# Fitting a minibinder to the Smr domain of MutS2

A tyrosine, flanked by an arginine and a glutamate, stood near the start of a helix and beside a glycine-rich loop. This was the binding site on our target, the Smr domain of endonuclease MutS2 from Leuconostoc mesenteroides subsp. mesenteroides.

Target sequence: LDLRGVRYEAALTELDRYLDTAVLANISPVEIIHGKGTGALRQGVTEFLRSDRRVKSYHFASANAGGDGATIVELK

The binder, 79 residues long, laid its second helix across that site.

Starting design: SEEGKRIIKAVGDELIREMKRLRASPSTIRRFYLEFLTAVDADVYEAEKRGIPITAEVMQKIADEAFRDVLAMVKRFLQ

In silico complex, binder last:
């Protein structure tokens, strides 16, 4: 899921919908591309994931896979 | 860039002052500050994708537009 260029509330709405779809399709892990920029979207995505019941774990991608511009999410 | 970061900070600080004048709660201020920063990031991303150099003038225009857009959102939210 690529959220670059997406405004904050729209991005969180897209993320929420995406996670529902991934859970129903039994797809895990998934990649969330939020970019670096000011770090605002990264912060919002991280906060969303930290409190989300569908999420087993998450971590920033490796430097070769986008680094802290992407988050890898493992679903329950 | 240092100049771009300074511009974003200056405009963002003004947005915070305006939200305080409107008596927005701390959580509302935090939410719409993130909205502002993300709007700036989105417009910078689109400009770079189109090959537009991110000069101080371009950054100022982006930040001013984001300020105007987000302040309107804040006013609507608080009504």
């Amino acid at each position: 899921l690529d959220l670059r260029g997406v405004r904050y509330e729209a991005a969180l709405t897209e993320l929420d919908r995406y996670l529902d779809t991934a859970v129903l399709a039994n797809i895990s892990p998934v990649e969330i591309i939020h970019g670096k920029g000011t770090g605002a979207l990264r912060q919002g995505v991280t906060e969303f994931l930290r409190s989300d019941r569908r999420v087993k774990s998450y971590h920033f991608a490796s430097a070769n896979a986008g680094g802290d511009g992407a988050t890898i999410v493992e679903l329950k | 860039s240092e100049e771009g970061k300074r511009i974003i900070k200056a405009v963002g600080d003004e947005l915070i002052r305006e939200m305080k004048r409107l008596r927005a709660s701390p959580s509302t201020i935090r939410r719409f500050y993130l909205e502002f920063l993300t709007a700036v990031d989105a417009d910078v991303y689109e400009a770079e994708k189109r090959g537009i150099p991110i000069t101080a003038e371009v950054m100022q225009k982006i930040a001013d537009e984001a300020f105007r857009d987000v302040l309107a959102m804040v006013k609507r939210f608080l009504q």

All structures and binding effects described here were predicted by computer, not measured in a laboratory.

## Design 1: Arg30→Tyr

Binder Arg30 began in a salt bridge with target Glu47. With tyrosine there, the design ranked better and became the running best. Tyr30 lay against target Glu47 and hydrogen-bonded to both it and Gln43, so engaging the pair may have outweighed the lost charge.

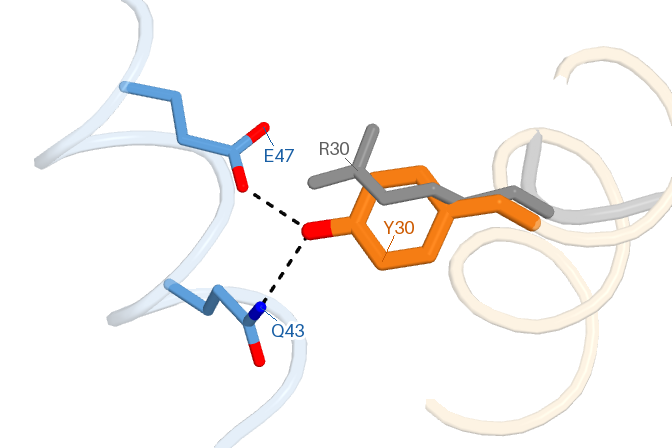
Arg30→Tyr, with the old side chain gray, the new one orange, and target Gln43 and Glu47 blue. Here and below, any dashes link polar atoms that lie close in one sampled model; the discussion ignores those that don't recur across predictions.

## Design 2: Arg31→Met/Glu35→Trp/Asp41→Ser

Binder Arg31 had paired with target Glu9, Glu35 had touched target Tyr8, and Asp41 had hydrogen-bonded to target Thr38. The design came out far behind in the prediction and was dropped. It could not be placed reliably on the target, leaving the cause unresolved.

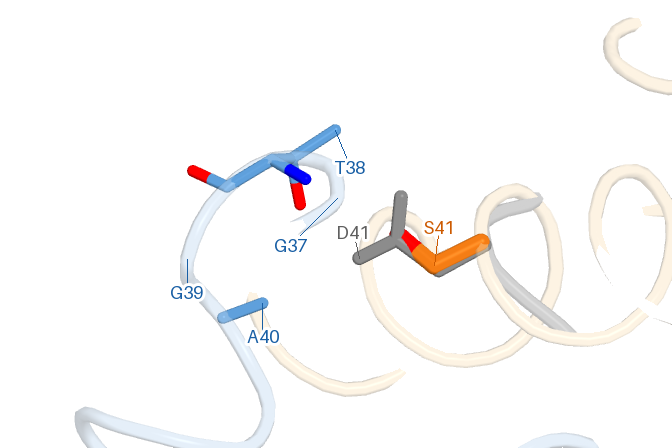
Asp41→Ser, overlaid on the earlier pose, beside target Gly37 through Ala40.

## Design 3: Glu46→Asp

Binder Glu46 only grazed target Gly5. Shortening it was predicted to be tolerated, and the running best stood. Aspartate made the same glancing contact, suggesting a peripheral position.

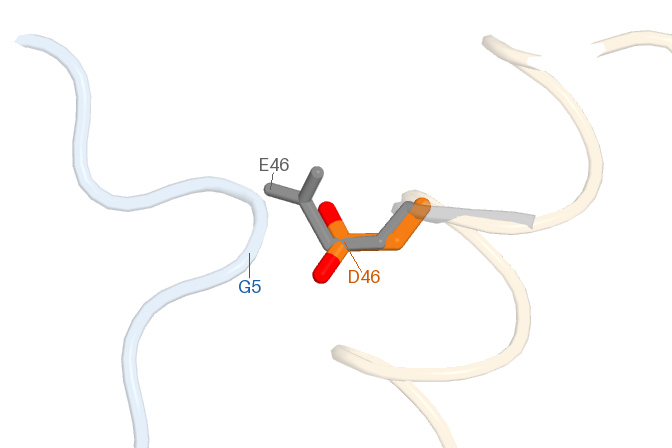
Glu46→Asp near target Gly5.

## Design 4: Ile8→Asn/Ala39→Ser/Asp43→Gln

Binder Ile8 skimmed target Thr38, while Ala39 touched target Arg7 and Asp43 formed a salt bridge with it. This combination ranked far worse and was discarded. Asn8 and Ser39 kept similar contacts, but Gln43 lost the bridge. That loss, or a polar residue disturbing the binder's packing at position 8, could have been responsible.

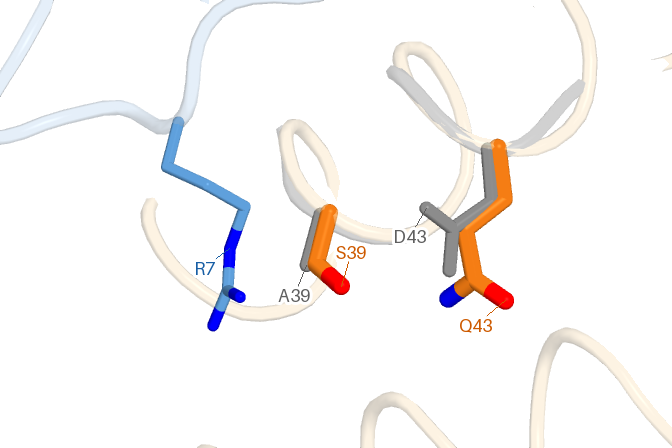
Ala39→Ser/Asp43→Gln beside target Arg7.

## Design 5: Leu15→Phe/Leu34→Met/Thr38→Ser

Binder Leu15 had no lasting target contact, Leu34 rested on target Tyr8 and Ala40, and the binder's Thr38 met target Arg7, Tyr8 and Leu41. By the model, this design was more likely to bind, and it became the running best.

Met34 additionally reached target Gln43, Ser38 hydrogen-bonded to the backbone of target Tyr8, and Phe15 stayed off the interface. The new contacts may have compensated for losses elsewhere, including binder Asp43's salt bridge, though no substitution could be credited alone.

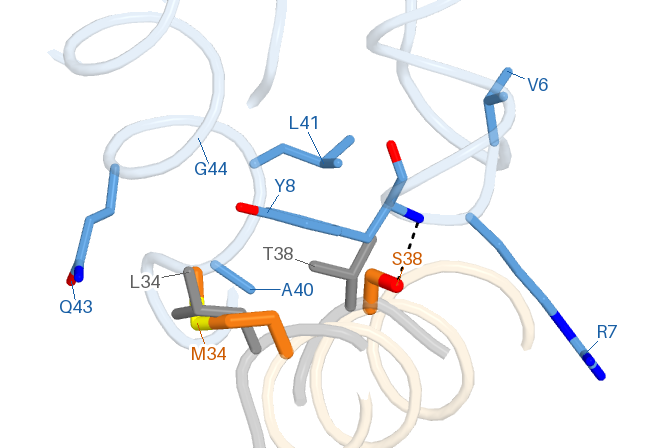
Leu34→Met/Thr38→Ser among target Arg7, Tyr8, Ala40, Leu41 and Gln43.

## Design 6: Ile8→Asn/Asp41→Gln

Binder Ile8 now leaned on target Thr38, whose backbone and side chain both hydrogen-bonded to binder Asp41. The pair of substitutions was predicted to be very damaging and was not kept. Asn8 scarcely reached that threonine, while Gln41 retained the hydrogen bonds and added one to the backbone of target His34. Lost charge or nonpolar packing probably mattered more.

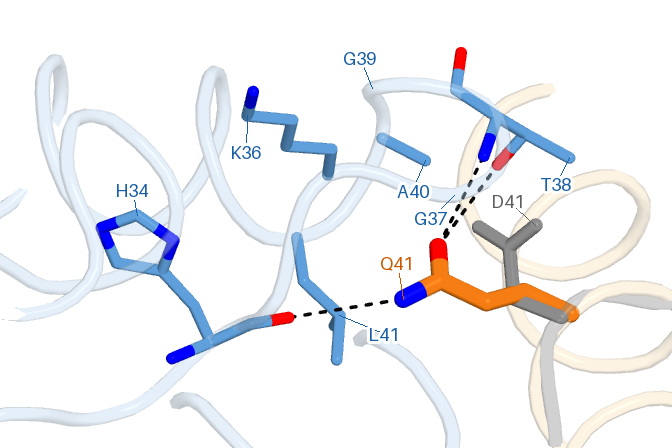
Asp41→Gln near target His34, Gly37 and Thr38.

## Design 7: Asp41→Ser

Here binder Asp41, seated against target Gly37 and Thr38, changed alone. The design ranked far worse, so aspartate stayed. Serine touched both residues but lost the hydrogen bonds, and presumably lacked the reach and charge that suited this loop.

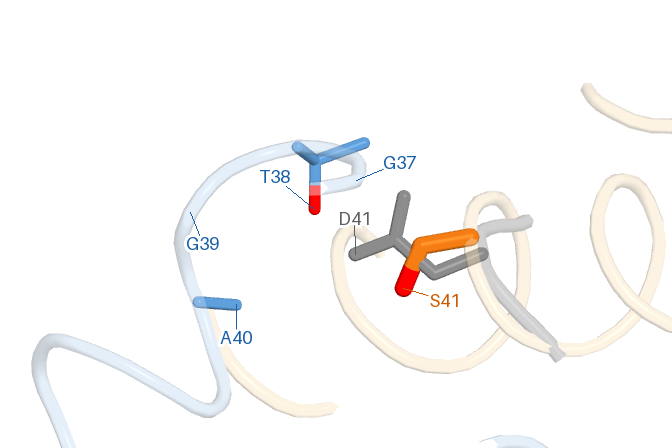
Asp41→Ser against target Gly37 through Ala40.

## Design 8: Tyr30→Arg/Met34→Leu/Ser38→Thr

Binder Tyr30 hydrogen-bonded to target Gln43 and Glu47, Met34 covered target Tyr8, Ala40 and Gln43, and Ser38 bonded to the target backbone. Restoring the starting residues put the design behind in the prediction, and it was set aside. Leu34 kept the same partners and Arg30 regained its salt bridge, so the hydrogen bonds lost at binder positions 30 and 38 seemed the likelier cause.

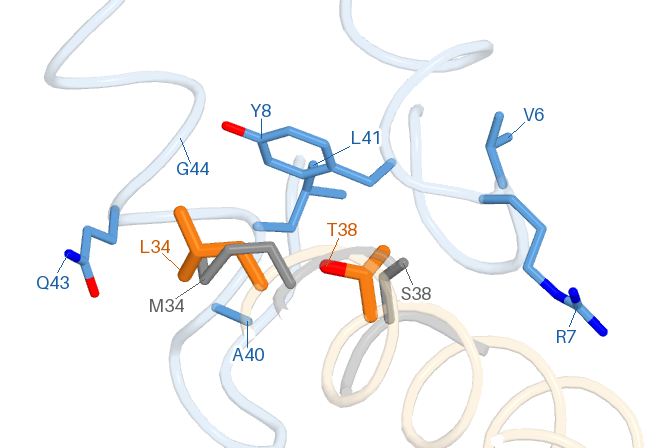
Met34→Leu/Ser38→Thr among target Arg7, Tyr8, Ala40 and Gln43.

## Design 9: Met34→Leu/Leu37→Ala/Asp69→Glu

Binder Met34 reached as far as target Gln43, Leu37 lay on target Thr38 and Ala40, and Asp69 paired with target Arg7. The prediction came out about level, leaving the running best unchanged. Leu34 lost target Gln43 and Ala37 lost target Ala40, while Glu69 preserved the bridge. Those packing contacts appeared dispensable in this combination.

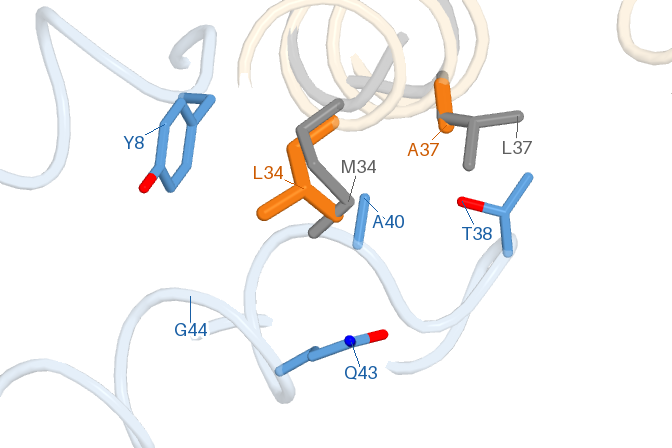
Met34→Leu/Leu37→Ala near target Tyr8, Thr38, Ala40 and Gln43.

## Design 10: Glu65→Lys/Met73→Glu

On the binder's third helix, Glu65 made no persistent target contact and Met73 just brushed target Arg7. Together, the substitutions were predicted to be advantageous, giving a new running best.

Binder Glu73 and Glu35 both now formed salt bridges with target Arg7, while binder Asp69 let go. Better placement of negative charge around the arginine was a plausible reason, although Lys65, still off the interface, may have contributed indirectly.

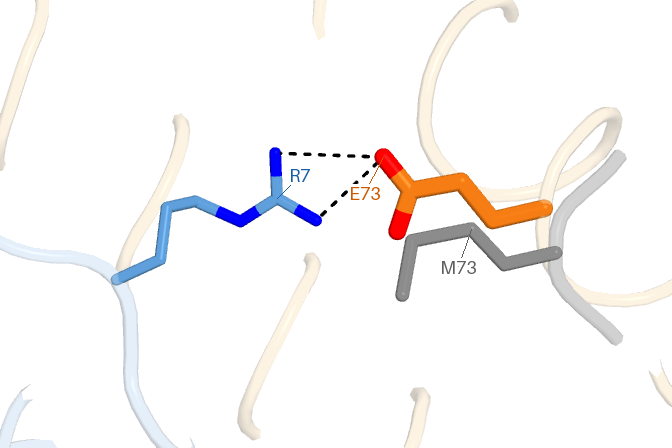
Met73→Glu beside target Arg7.

## Design 11: Met34→Asp/Glu35→Asp

Binder Met34 spanned target Tyr8, Ala40 and Gln43, and Glu35 engaged target Arg7, Tyr8 and Glu9. The model found this design far less likely to bind, and it was dropped. Asp34 retained only the tyrosine contact and Asp35 only the arginine bridge. Shorter reach and a charge on a largely nonpolar patch were both likely costs.

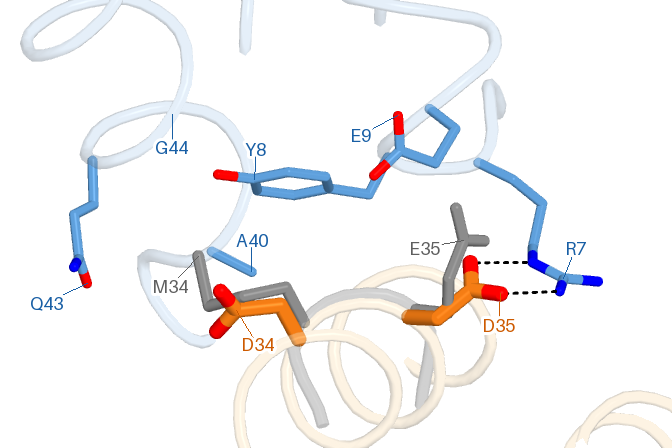
Met34→Asp/Glu35→Asp facing target Arg7, Tyr8, Glu9, Ala40 and Gln43.

## Design 12: Tyr30→Gly/Ala39→Ile/Asp41→Leu

Binder Tyr30 had contacted target Gln43 and Glu47, Ala39 target Arg7, and Asp41 the glycine-rich loop. The design fell far behind in the prediction and went no further. No dependable arrangement of the complex emerged, so contacts could not explain it, though losing Asp41 was an obvious suspect.

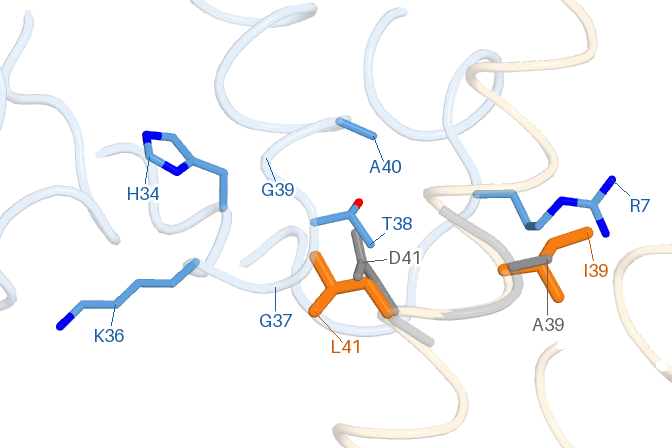
Ala39→Ile/Asp41→Leu, overlaid on the earlier pose, near target Arg7, Gly37 and Thr38.

## Design 13: Asp41→Asn

Binder Asp41, hydrogen-bonded to target Thr38, gave way to a neutral residue of nearly identical shape. This was predicted to be very damaging, and aspartate was retained.

Asparagine kept the same packing and hydrogen bonds, so contacts alone did not explain the result. Glycine-rich loops often cradle anions with their backbone NH groups, and a preference for negative charge would fit every replacement tried here.

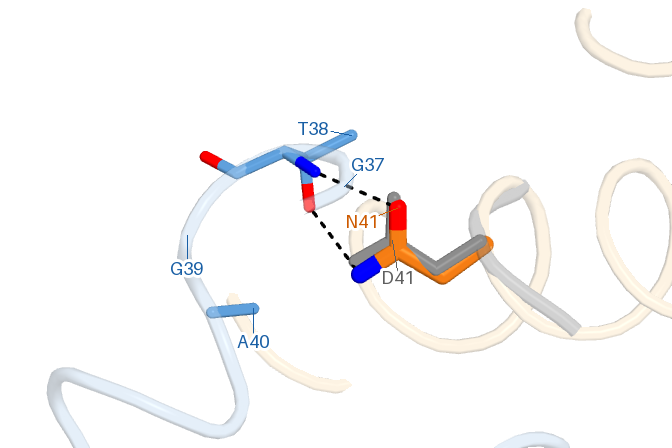
Asp41→Asn against target Gly37 through Ala40.

## Design 14: Ser38→Ile/Tyr45→Glu

Binder Ser38 hydrogen-bonded to the backbone of target Tyr8, and Tyr45 lay over target Arg4 and Gly5. The design ranked far worse and was discarded. Ile38 touched target Tyr8, Ala40 and Leu41 without the hydrogen bond, while Glu45 traded aromatic packing for a salt bridge to target Arg4. Either exchange could have been costly.

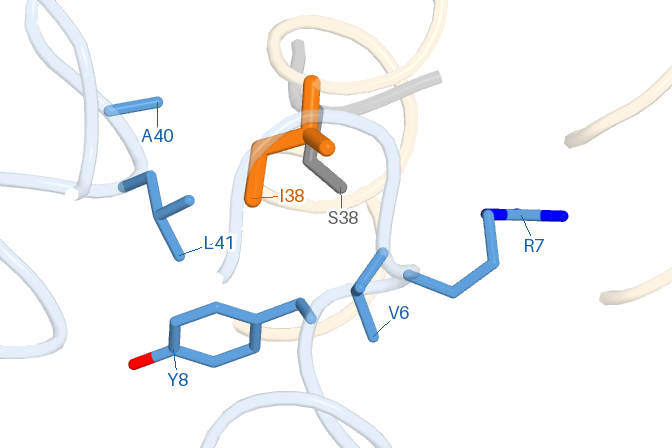
Ser38→Ile among target Arg7, Tyr8, Ala40 and Leu41.

## Design 15: Arg31→Lys/Ala42→Leu/Tyr45→Ala

Binder Arg31 paired with target Glu9, Ala42 sat against target Gly5, and Tyr45 covered target Arg4 and Gly5. Binding became far less likely, by the model, and the running best held. Lys31 lost the salt bridge, Leu42 extended to target Arg7, and Ala45 made no stable contact. Lost contacts or crowding by leucine might have been to blame.

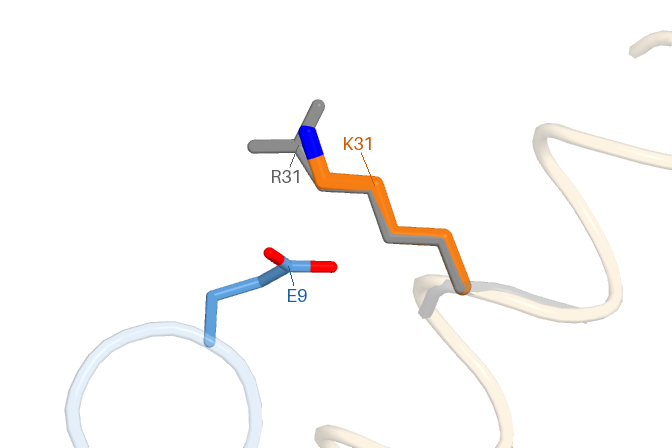
Arg31→Lys beside target Glu9.

## Design 16: Arg31→Lys

Binder Arg31, the partner of target Glu9, now changed alone. The design ranked about the same and was not adopted. Lysine touched the glutamate without a salt bridge, suggesting that the previous design had suffered mainly at positions 42 or 45.

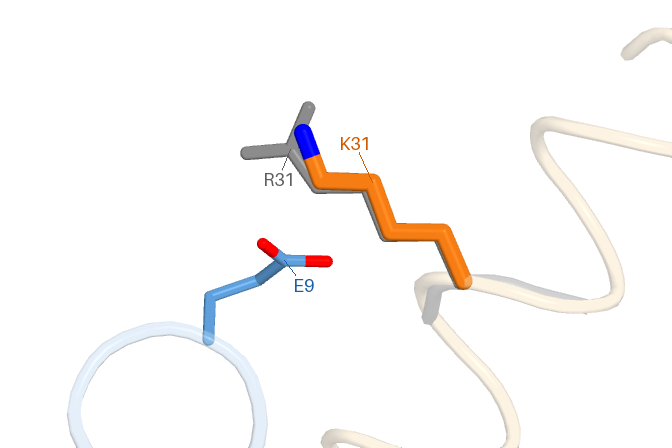
Arg31→Lys facing target Glu9.

## What this target wanted

Design 10 was the overall best and ranked far better than the start. It carried Leu15→Phe/Arg30→Tyr/Leu34→Met/Thr38→Ser/Glu65→Lys/Met73→Glu.

Final design: SEEGKRIIKAVGDEFIREMKRLRASPSTIYRFYMEFLSAVDADVYEAEKRGIPITAEVMQKIADKAFRDVLAEVKRFLQ

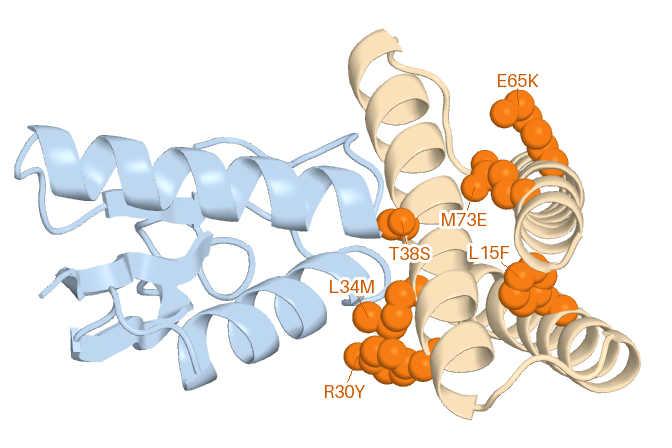
The final complex, with the target pale blue, the binder pale orange, and side chains that differed from the start as orange spheres.

Most clearly, the predictions favored aspartate at binder position 41, against target Gly37 and Thr38. They also preferred tyrosine to arginine at 30, facing target Gln43 and Glu47.

Combined substitutions gave less certain support for serine at binder position 38, beside the backbone of target Tyr8, and for methionine or leucine at 34. They likewise pointed to glutamates at 35 and 73 around target Arg7, a nonpolar residue at 8, and a small residue at 42 with an aromatic one at 45 over target Gly5.

Binder positions 31, 37, 46 and 69 allowed some variation. What the predictions advised against was neutralizing Asp41 and, more tentatively, placing short acids at 34 and 35, adding bulk at 38 or 42, or removing the ring at 45.